Mutating an antibody Fv against a methionine--tRNA ligase

The target, methionine--tRNA ligase from the Patescibacteria group (possibly a single domain of it): MISYEDFKKVDLKTATIEKAEAVEGSEKLVRLEINVGSEKRQIVAGVIKNYPPETLTGKQIIIVANLEPKKLMGLESQGMLLAVDSPDGPILLTPDKKVEDGAIIK

The starting Fv, heavy and light variable domains: VH: EVQLQQSGAELVRPGALVKLSCKASGFSVTELLIHWVKQRPEQGLEWIGWIILGKDRIIYDPRFRGKASITADTSSNTAYLQLSSLTSEDAAVYYCATHPYNSPLSLAYWGQGTTLTVSA VL: DIQMTQSPSSLFASLGGKVTITCKASQDVIRDLAWFQHKPGKGPRLLIHYGSYLVPGIPSRFSGSGSGRDYSFSISNLEPEDIATYYCLQDLAYSTFGGGTKLEIK

Modelled complex:
Amino acid sequence: MISYEDFKKVDLKTATIEKAEAVEGSEKLVRLEINVGSEKRQIVAGVIKNYPPETLTGKQIIIVANLEPKKLMGLESQGMLLAVDSPDGPILLTPDKKVEDGAIIK
Amino acid sequence: EVQLQQSGAELVRPGALVKLSCKASGFSVTELLIHWVKQRPEQGLEWIGWIILGKDRIIYDPRFRGKASITADTSSNTAYLQLSSLTSEDAAVYYCATHPYNSPLSLAYWGQGTTLTVSA
Amino acid sequence: DIQMTQSPSSLFASLGGKVTITCKASQDVIRDLAWFQHKPGKGPRLLIHYGSYLVPGIPSRFSGSGSGRDYSFSISNLEPEDIATYYCLQDLAYSTFGGGTKLEIK
Repeated sequence: MISYEDFKKVDLKTATIEKAEAVEGSEKLVRLEINVGSEKRQIVAGVIKNYPPETLTGKQIIIVANLEPKKLMGLESQGMLLAVDSPDGPILLTPDKKVEDGAIIK
Repeated sequence: EVQLQQSGAELVRPGALVKLSCKASGFSVTELLIHWVKQRPEQGLEWIGWIILGKDRIIYDPRFRGKASITADTSSNTAYLQLSSLTSEDAAVYYCATHPYNSPLSLAYWGQGTTLTVSA
Repeated sequence: DIQMTQSPSSLFASLGGKVTITCKASQDVIRDLAWFQHKPGKGPRLLIHYGSYLVPGIPSRFSGSGSGRDYSFSISNLEPEDIATYYCLQDLAYSTFGGGTKLEIK
């Protein structure tokens, strides 16, 4: 069990995908340029199995905004998108209705 | 019933060229990702590369560039592996394996394998 | 190039026993990791995909776990039909097999 104070340490925000490109050598990784309202970032994610890159542009997503950057295939990933961990591959979490980029999630 | 049918065993001389085939049938989707895998008895499995039938996209393991050439005939659902400048190190069983493009089940279906023998 | 280090290279076990095989990737493969069974004269058989999901039709005595770079595969209640060589595969980019683990049952 975690406290509400522990939960508040995780900075969850909405973002819009502005660009999506497949990563060389991978049929699964996509490089995303996202708008988090106050800034733009790069995220690398393994979602192509369910989300070909051409279907991602314009989609809103939820990210962990305060996660330490990580490299995947030499590309920096500045956060982590949220997805359901399913046997058919990851399924994105999105706002039910369109919202502002960088909106706070509680 | 879904199947991958590979071409028959090959006996070739060093320096020659060989072309192996892998025909997919019984799949309900048009886009298949066909992998080629090399298996030598003491070396285990080595991935060579893949091609997407129905798209013009091919990826090779860097160690097989210049050795292997993967092609396809989408109208017959057949992928090909061409091996050039054959040496004794190329003697192996070669498998094709597949899954539908964007399927989470990587290399779910396998062919029976093709034995390549290289004889001096 | 993602390298896979599989351990051990061979195992001896008793019927009804349990064995565990590990694979370590040279970088994070974000659970894009599968386990295969290979018997002589047959093509490999997919057992586990995405680190831990059992392929339909595979007995539940096979299991997989792990994340990041470190993955494990276990067989419980060993049966004679489990005599085989087992391989992990990362399929994130440029697909790489582990070196294999030959299982023998006494």

The site comprises the target loop from E24 to L29, target A45, G46 and K49, and the target stretches K70 to M73 and D85 to P90. At the start, light D32 and D91 form salt bridges with target K28, light D28 with target K70, and light R31 with target D85. Heavy L33 and W50 rest against target E27. Numbering runs sequentially along each chain and follows no antibody scheme.

All structures and effects on binding here are a model's predictions, not measurements. Each design is made from the best one so far, the incumbent, and compared with it.

Design 1. Relative to the starting incumbent, heavy W50R + light Y53N leaves the predicted association with the target about the same. Heavy R50 lies against target E27, as the tryptophan did. In CDR-L2, light Y53 hydrogen-bonded to the backbone of target D85 and covered target S86 and P87, whereas the shorter N53 finds no lasting partner. The pose shifts: heavy R57 gains a salt bridge with target E27, while heavy L33 leaves E27 and heavy P104 leaves target D88. Gains and losses may cancel. Neither mutation is kept.

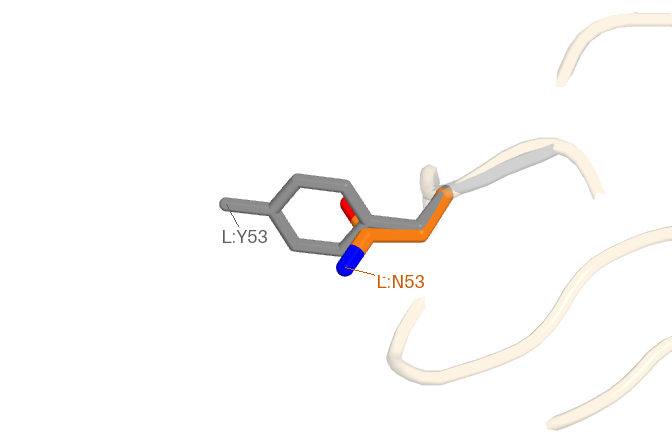
Light Y53N with the old binder laid onto the new pose and no target residue near enough to draw; in all close-ups the old side chain is gray, the new one orange and target residues blue. Here and below, any dashes link polar atoms that lie close in one sampled model; the text follows the consensus of the predictions, so the two can differ.

Design 2. The binder bearing heavy S103Y + light R31A is predicted to engage the target less tightly than the incumbent does. Heavy S103, in CDR-H3, only grazed target K49, while light R31, in CDR-L1, paired with target D85. The model cannot place this variant with confidence, so its contacts are unknown. Alanine cannot make the salt bridge, and tyrosine may be too bulky, but the two effects cannot be separated. Both mutations are dropped.

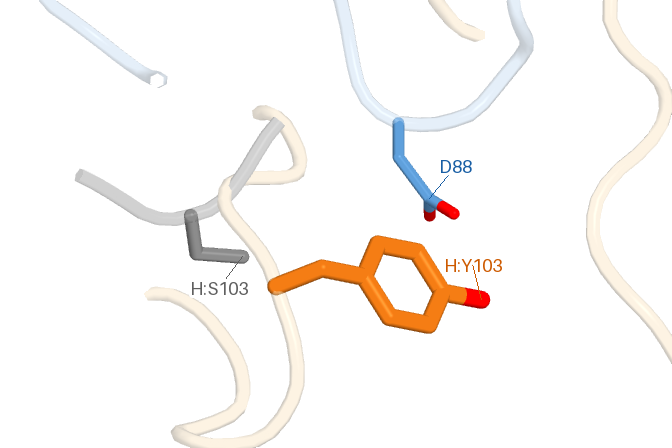
Heavy S103Y near target D88, with the variant laid onto the earlier design's pose.

Design 3. With light I30L + Y53F, the complex is expected to form more readily. Light I30, in CDR-L1, merely brushed target L29, G46 and L72; leucine, branching farther from the backbone, settles against L72. Light F53 gives up the hydrogen bond to target D85 but keeps its ring on target S86 and P87. Nearby, light Y50 now lies against D85 and hydrogen-bonds to it, and heavy P104 reaches P87. Better nonpolar fit is a plausible explanation, though neither mutation can be credited alone. This design becomes the incumbent.

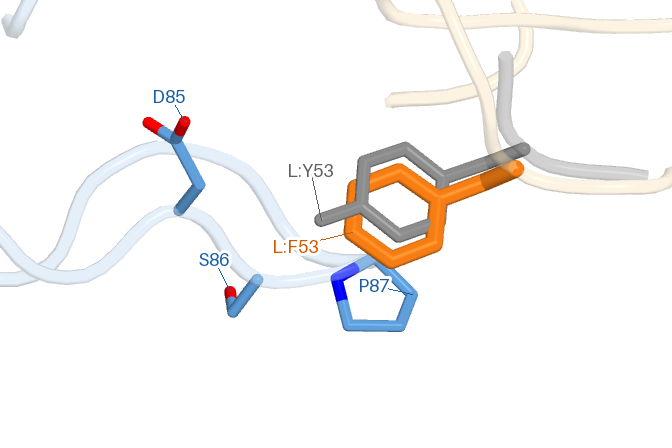
Light Y53F beside target D85, S86 and P87.

Design 4. Relative to the incumbent, light Y50F makes no appreciable difference to the computed association. Removing the hydroxyl from this CDR-L2 residue ends its hydrogen bond with target D85, while the ring stays against that residue. The bond therefore seems to add little here, perhaps because water serves the carboxylate equally well. The incumbent keeps Y50.

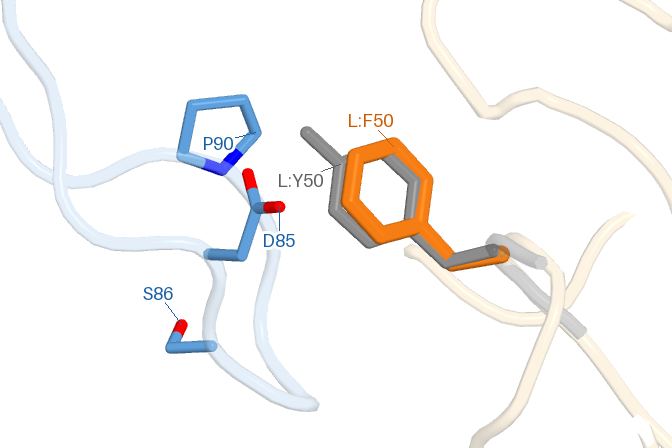
Light Y50F with target D85, S86 and P90.

Design 5. The binder bearing light D32Y is predicted to engage the target far more tightly than the incumbent does. The CDR-L1 aspartate touched target K28 and formed a salt bridge with it. Tyrosine forfeits the charge pairing but still lies along K28, and it extends to target G46, packing there and hydrogen-bonding to the backbone. Light Y50 also gains contact with target G89. Glycine leaves its backbone accessible, so the ring probably fills space that aspartate cannot, while light D91 still supplies a countercharge for the lysine. D32Y is carried forward.

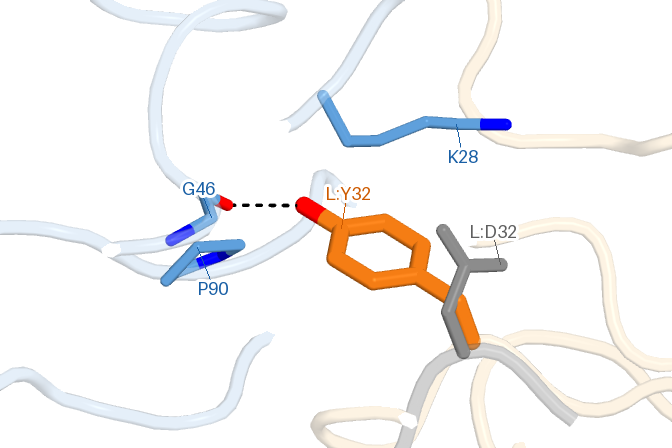
Light D32Y with target K28, G46 and P90.

Design 6. With light L30Y + Y50S, the modelled complex forms far less readily. Light L30, only loosely in touch with target L29, A45, G46 and L72 in this incumbent, becomes a tyrosine pressed against A45 and G46. Light Y50 covered target D85, G89 and P90 and hydrogen-bonded to D85; serine holds no stable contact. Light I2 and Q27 also lose target M73, and light A93 loses target S26. Loss of the ring at 50, displacement by the larger residue at 30, or both could be responsible. The incumbent stands.

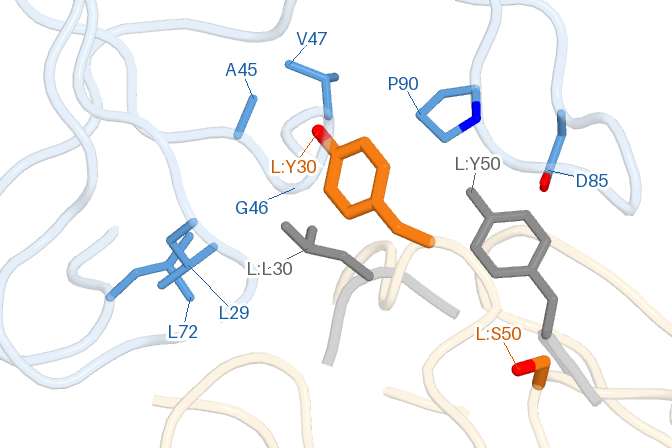
Light L30Y + Y50S with target L29, A45, G46, V47, L72, D85 and P90.

Design 7. Relative to the incumbent, light L92N greatly weakens the predicted association. This CDR-L3 position keeps its backbone hydrogen bond to target S26 and its contact with target L29, so its own contacts do not explain the drop. The losses lie elsewhere: heavy I59 leaves target G25, light I2 leaves target M73, and light A93 leaves S26. A polar amide may be a poor neighbour for L29 and unsettle the surrounding fit. Light L92 stays.

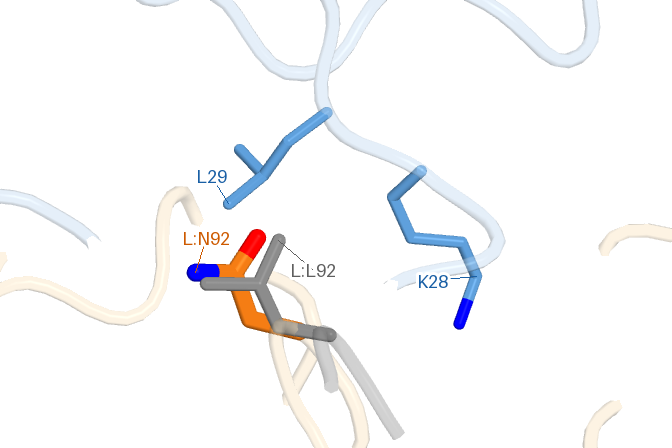
Light L92N beside target K28 and L29.

Design 8. The binder bearing heavy S103N is expected to engage the target about as tightly as the incumbent does. Heavy S103 has a backbone hydrogen bond to target K49 in the incumbent, whereas asparagine makes only a glancing contact with that lysine. The bond appears dispensable, and either small polar residue seems acceptable. The mutation is not kept.

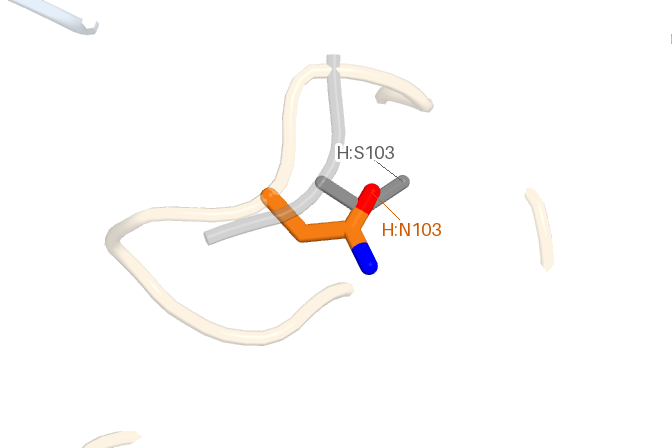
Heavy S103N, with no target residue close enough to be drawn.

Design 9. With light Y50R + A93D, the complex is predicted to form far less readily. Light R50 replaces the hydrogen bond to target D85 with a salt bridge and still touches target G89 and P90. In CDR-L3, light A93 sat against target S26 and M73; aspartate retains only M73. Heavy H99 gains a hydrogen bond to target E27, but light D91 now sits close to that like charge. Light I2 and Q27 lose M73, and light Y94 loses its backbone hydrogen bond with target G25. A carboxylate between a methionine and an acidic loop is a plausible liability, though the arginine may share the blame. Both are discarded.

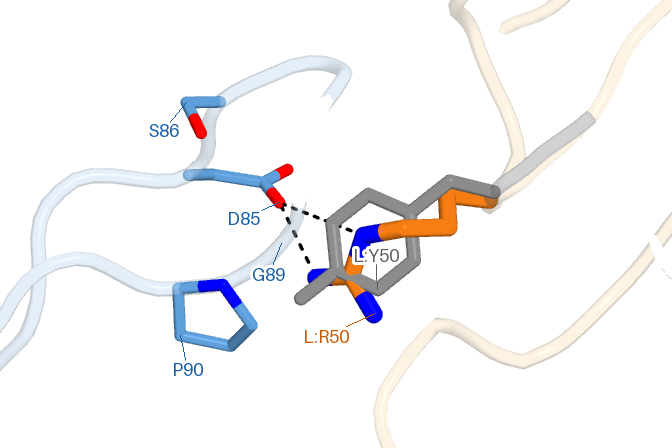
Light Y50R with target D85, S86, G89 and P90.

Design 10. Relative to the incumbent, light S95Y strengthens the computed association. The CDR-L3 serine had no consistent contact with the target, while tyrosine hydrogen-bonds to target E27 and K28. Reach is the likely reason: both side chains end in a hydroxyl that can donate and accept hydrogen bonds, but the ring carries it out to the charged pair. This design is the new incumbent.

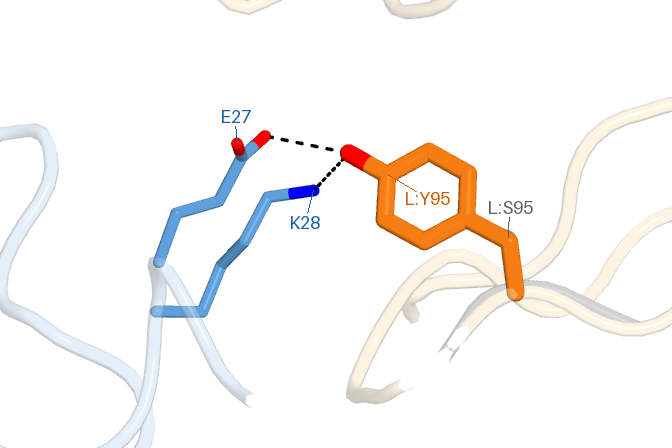
Light S95Y with target E27 and K28.

Design 11. The binder bearing light L30F + Y95N is predicted to engage the target less tightly than the incumbent does. Light L30 rested on target L72, and phenylalanine adds target L29 and A45. Light N95 loses the hydrogen bonds to target E27 and K28, apparently falling short as serine did. Light L92 gains contact with K28, but light I2 and Y94 come off target M73. The loss at 95 could account for the result, although both designs with a ring at 30 also lose M73 contacts. Neither mutation is kept.

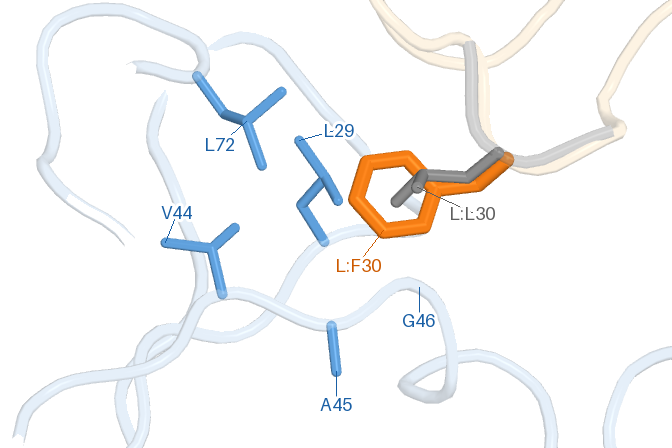
Light L30F among target L29, V44, A45, G46 and L72.

Design 12. With light Y32E, the modelled complex forms less readily. Glutamate stays against target K28 and forms a salt bridge with it, but the packing and hydrogen bond at target G46 disappear. Light Y95 also loses its bond to K28, while heavy S103 gains a backbone bond to target K49. Charge pairing seems not to repay the loss of the tyrosine's fit. The incumbent is unchanged.

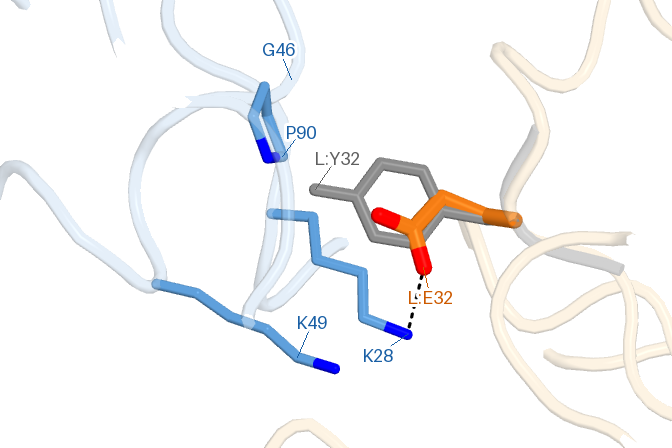
Light Y32E with target K28, G46, K49 and P90.

Design 13. Relative to the incumbent, light F53Y + D91N weakens the predicted association. Light Y53 stays on target S86 and P87 but lacks the phenylalanine's contact with target D85. In CDR-L3, light N91 preserves the backbone hydrogen bond to target K28 and loses the salt bridge. Heavy R57 gains a bond to the backbone of target S26, and light Y95 now rests on target E27. Leaving K28 without an acidic partner is a likely cost, but it is not isolated from the change at 53. Both mutations are dropped.

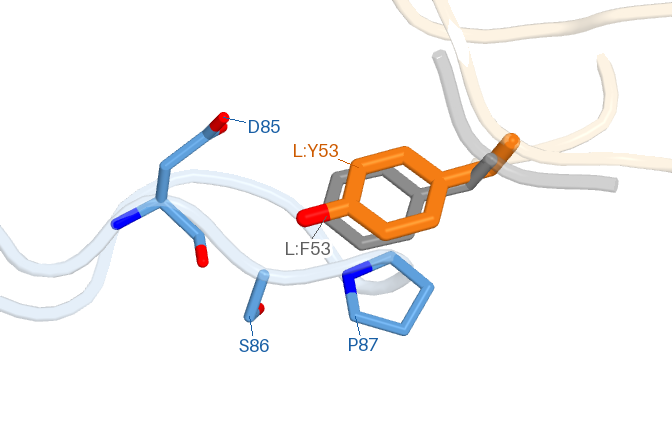
Light F53Y beside target D85, S86 and P87.

Design 14. The binder bearing light Y32D is expected to engage the target less tightly than the incumbent does. Restoring the starting aspartate brings back the salt bridge with target K28 and gives up target G46. As with glutamate, light Y95 loses its bond to K28. The backbone hydrogen bond to target K49 passes from heavy Y101 to heavy S103. The reversion supports the reading of design 5, and Y32 stays.

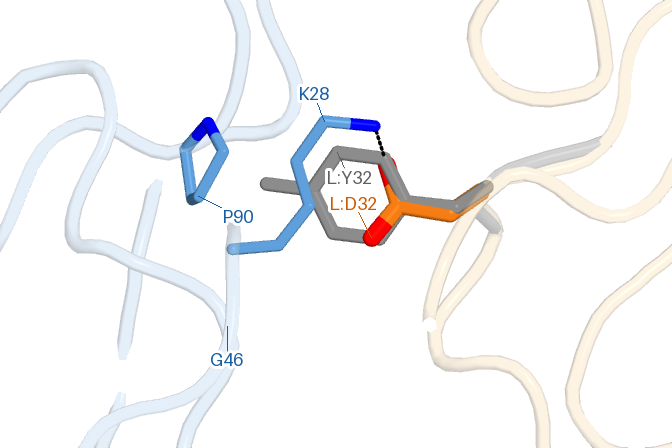
Light Y32D with target K28, G46 and P90.

Design 15. With light Y32R, the complex is predicted to form far less readily. The tyrosine that spanned target K28 and G46 is gone, and no reliable pose emerges to show what arginine does. It plausibly adds repulsion from K28 to the loss of the ring, which would explain a steeper drop than with either acid. The mutation is rejected.

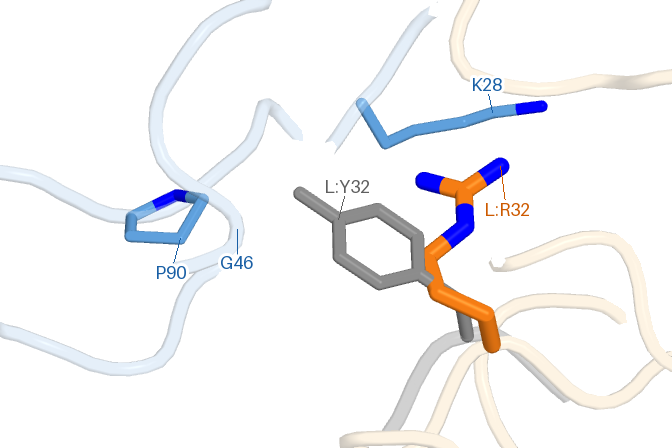
Light Y32R with target K28, G46 and P90.

The best overall is design 10, carrying light I30L + D32Y + Y53F + S95Y with the heavy chain unchanged. Its interface is modelled with confidence, and its predicted binding is far better than that of the start.

The final sequence: VH: EVQLQQSGAELVRPGALVKLSCKASGFSVTELLIHWVKQRPEQGLEWIGWIILGKDRIIYDPRFRGKASITADTSSNTAYLQLSSLTSEDAAVYYCATHPYNSPLSLAYWGQGTTLTVSA VL: DIQMTQSPSSLFASLGGKVTITCKASQDVLRYLAWFQHKPGKGPRLLIHYGSFLVPGIPSRFSGSGSGRDYSFSISNLEPEDIATYYCLQDLAYYTFGGGTKLEIK

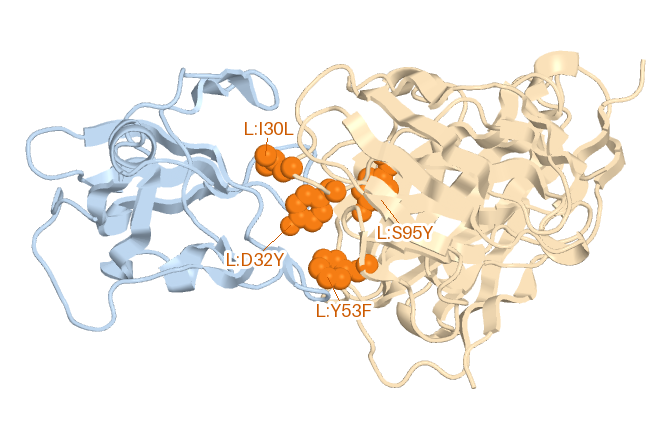
The whole final complex, with the target pale blue, the binder pale orange and side chains that differ from the start shown as orange spheres.

The predictions favor an interface carried mainly by the light chain and built around target K28. The clearest preferences are tyrosine at light 32, spanning target K28 and G46, and tyrosine at light 95, long enough to hydrogen-bond to target E27 and K28. They also favor hydrophobic leucine at light 92, against target L29. With less certainty, because the evidence comes from paired mutations, they favor keeping acidic light D91 for target K28, basic light R31 for target D85, leucine at light 30 near target L72, and small, neutral light A93 beside target S26 and M73. Along target D85 to P90, the favored design lays aromatic rings at light 50 and 53, with the hydroxyl at 50 apparently optional.

The predictions argue against a charge at light 32, especially a positive one, and against a polar amide at light 92. More tentatively, they disfavor a ring at light 30, an acid at light 93, and changes that pull the light chain off target M73. On this surface, a new salt bridge alone is a poor reason to replace a well-seated aromatic side chain.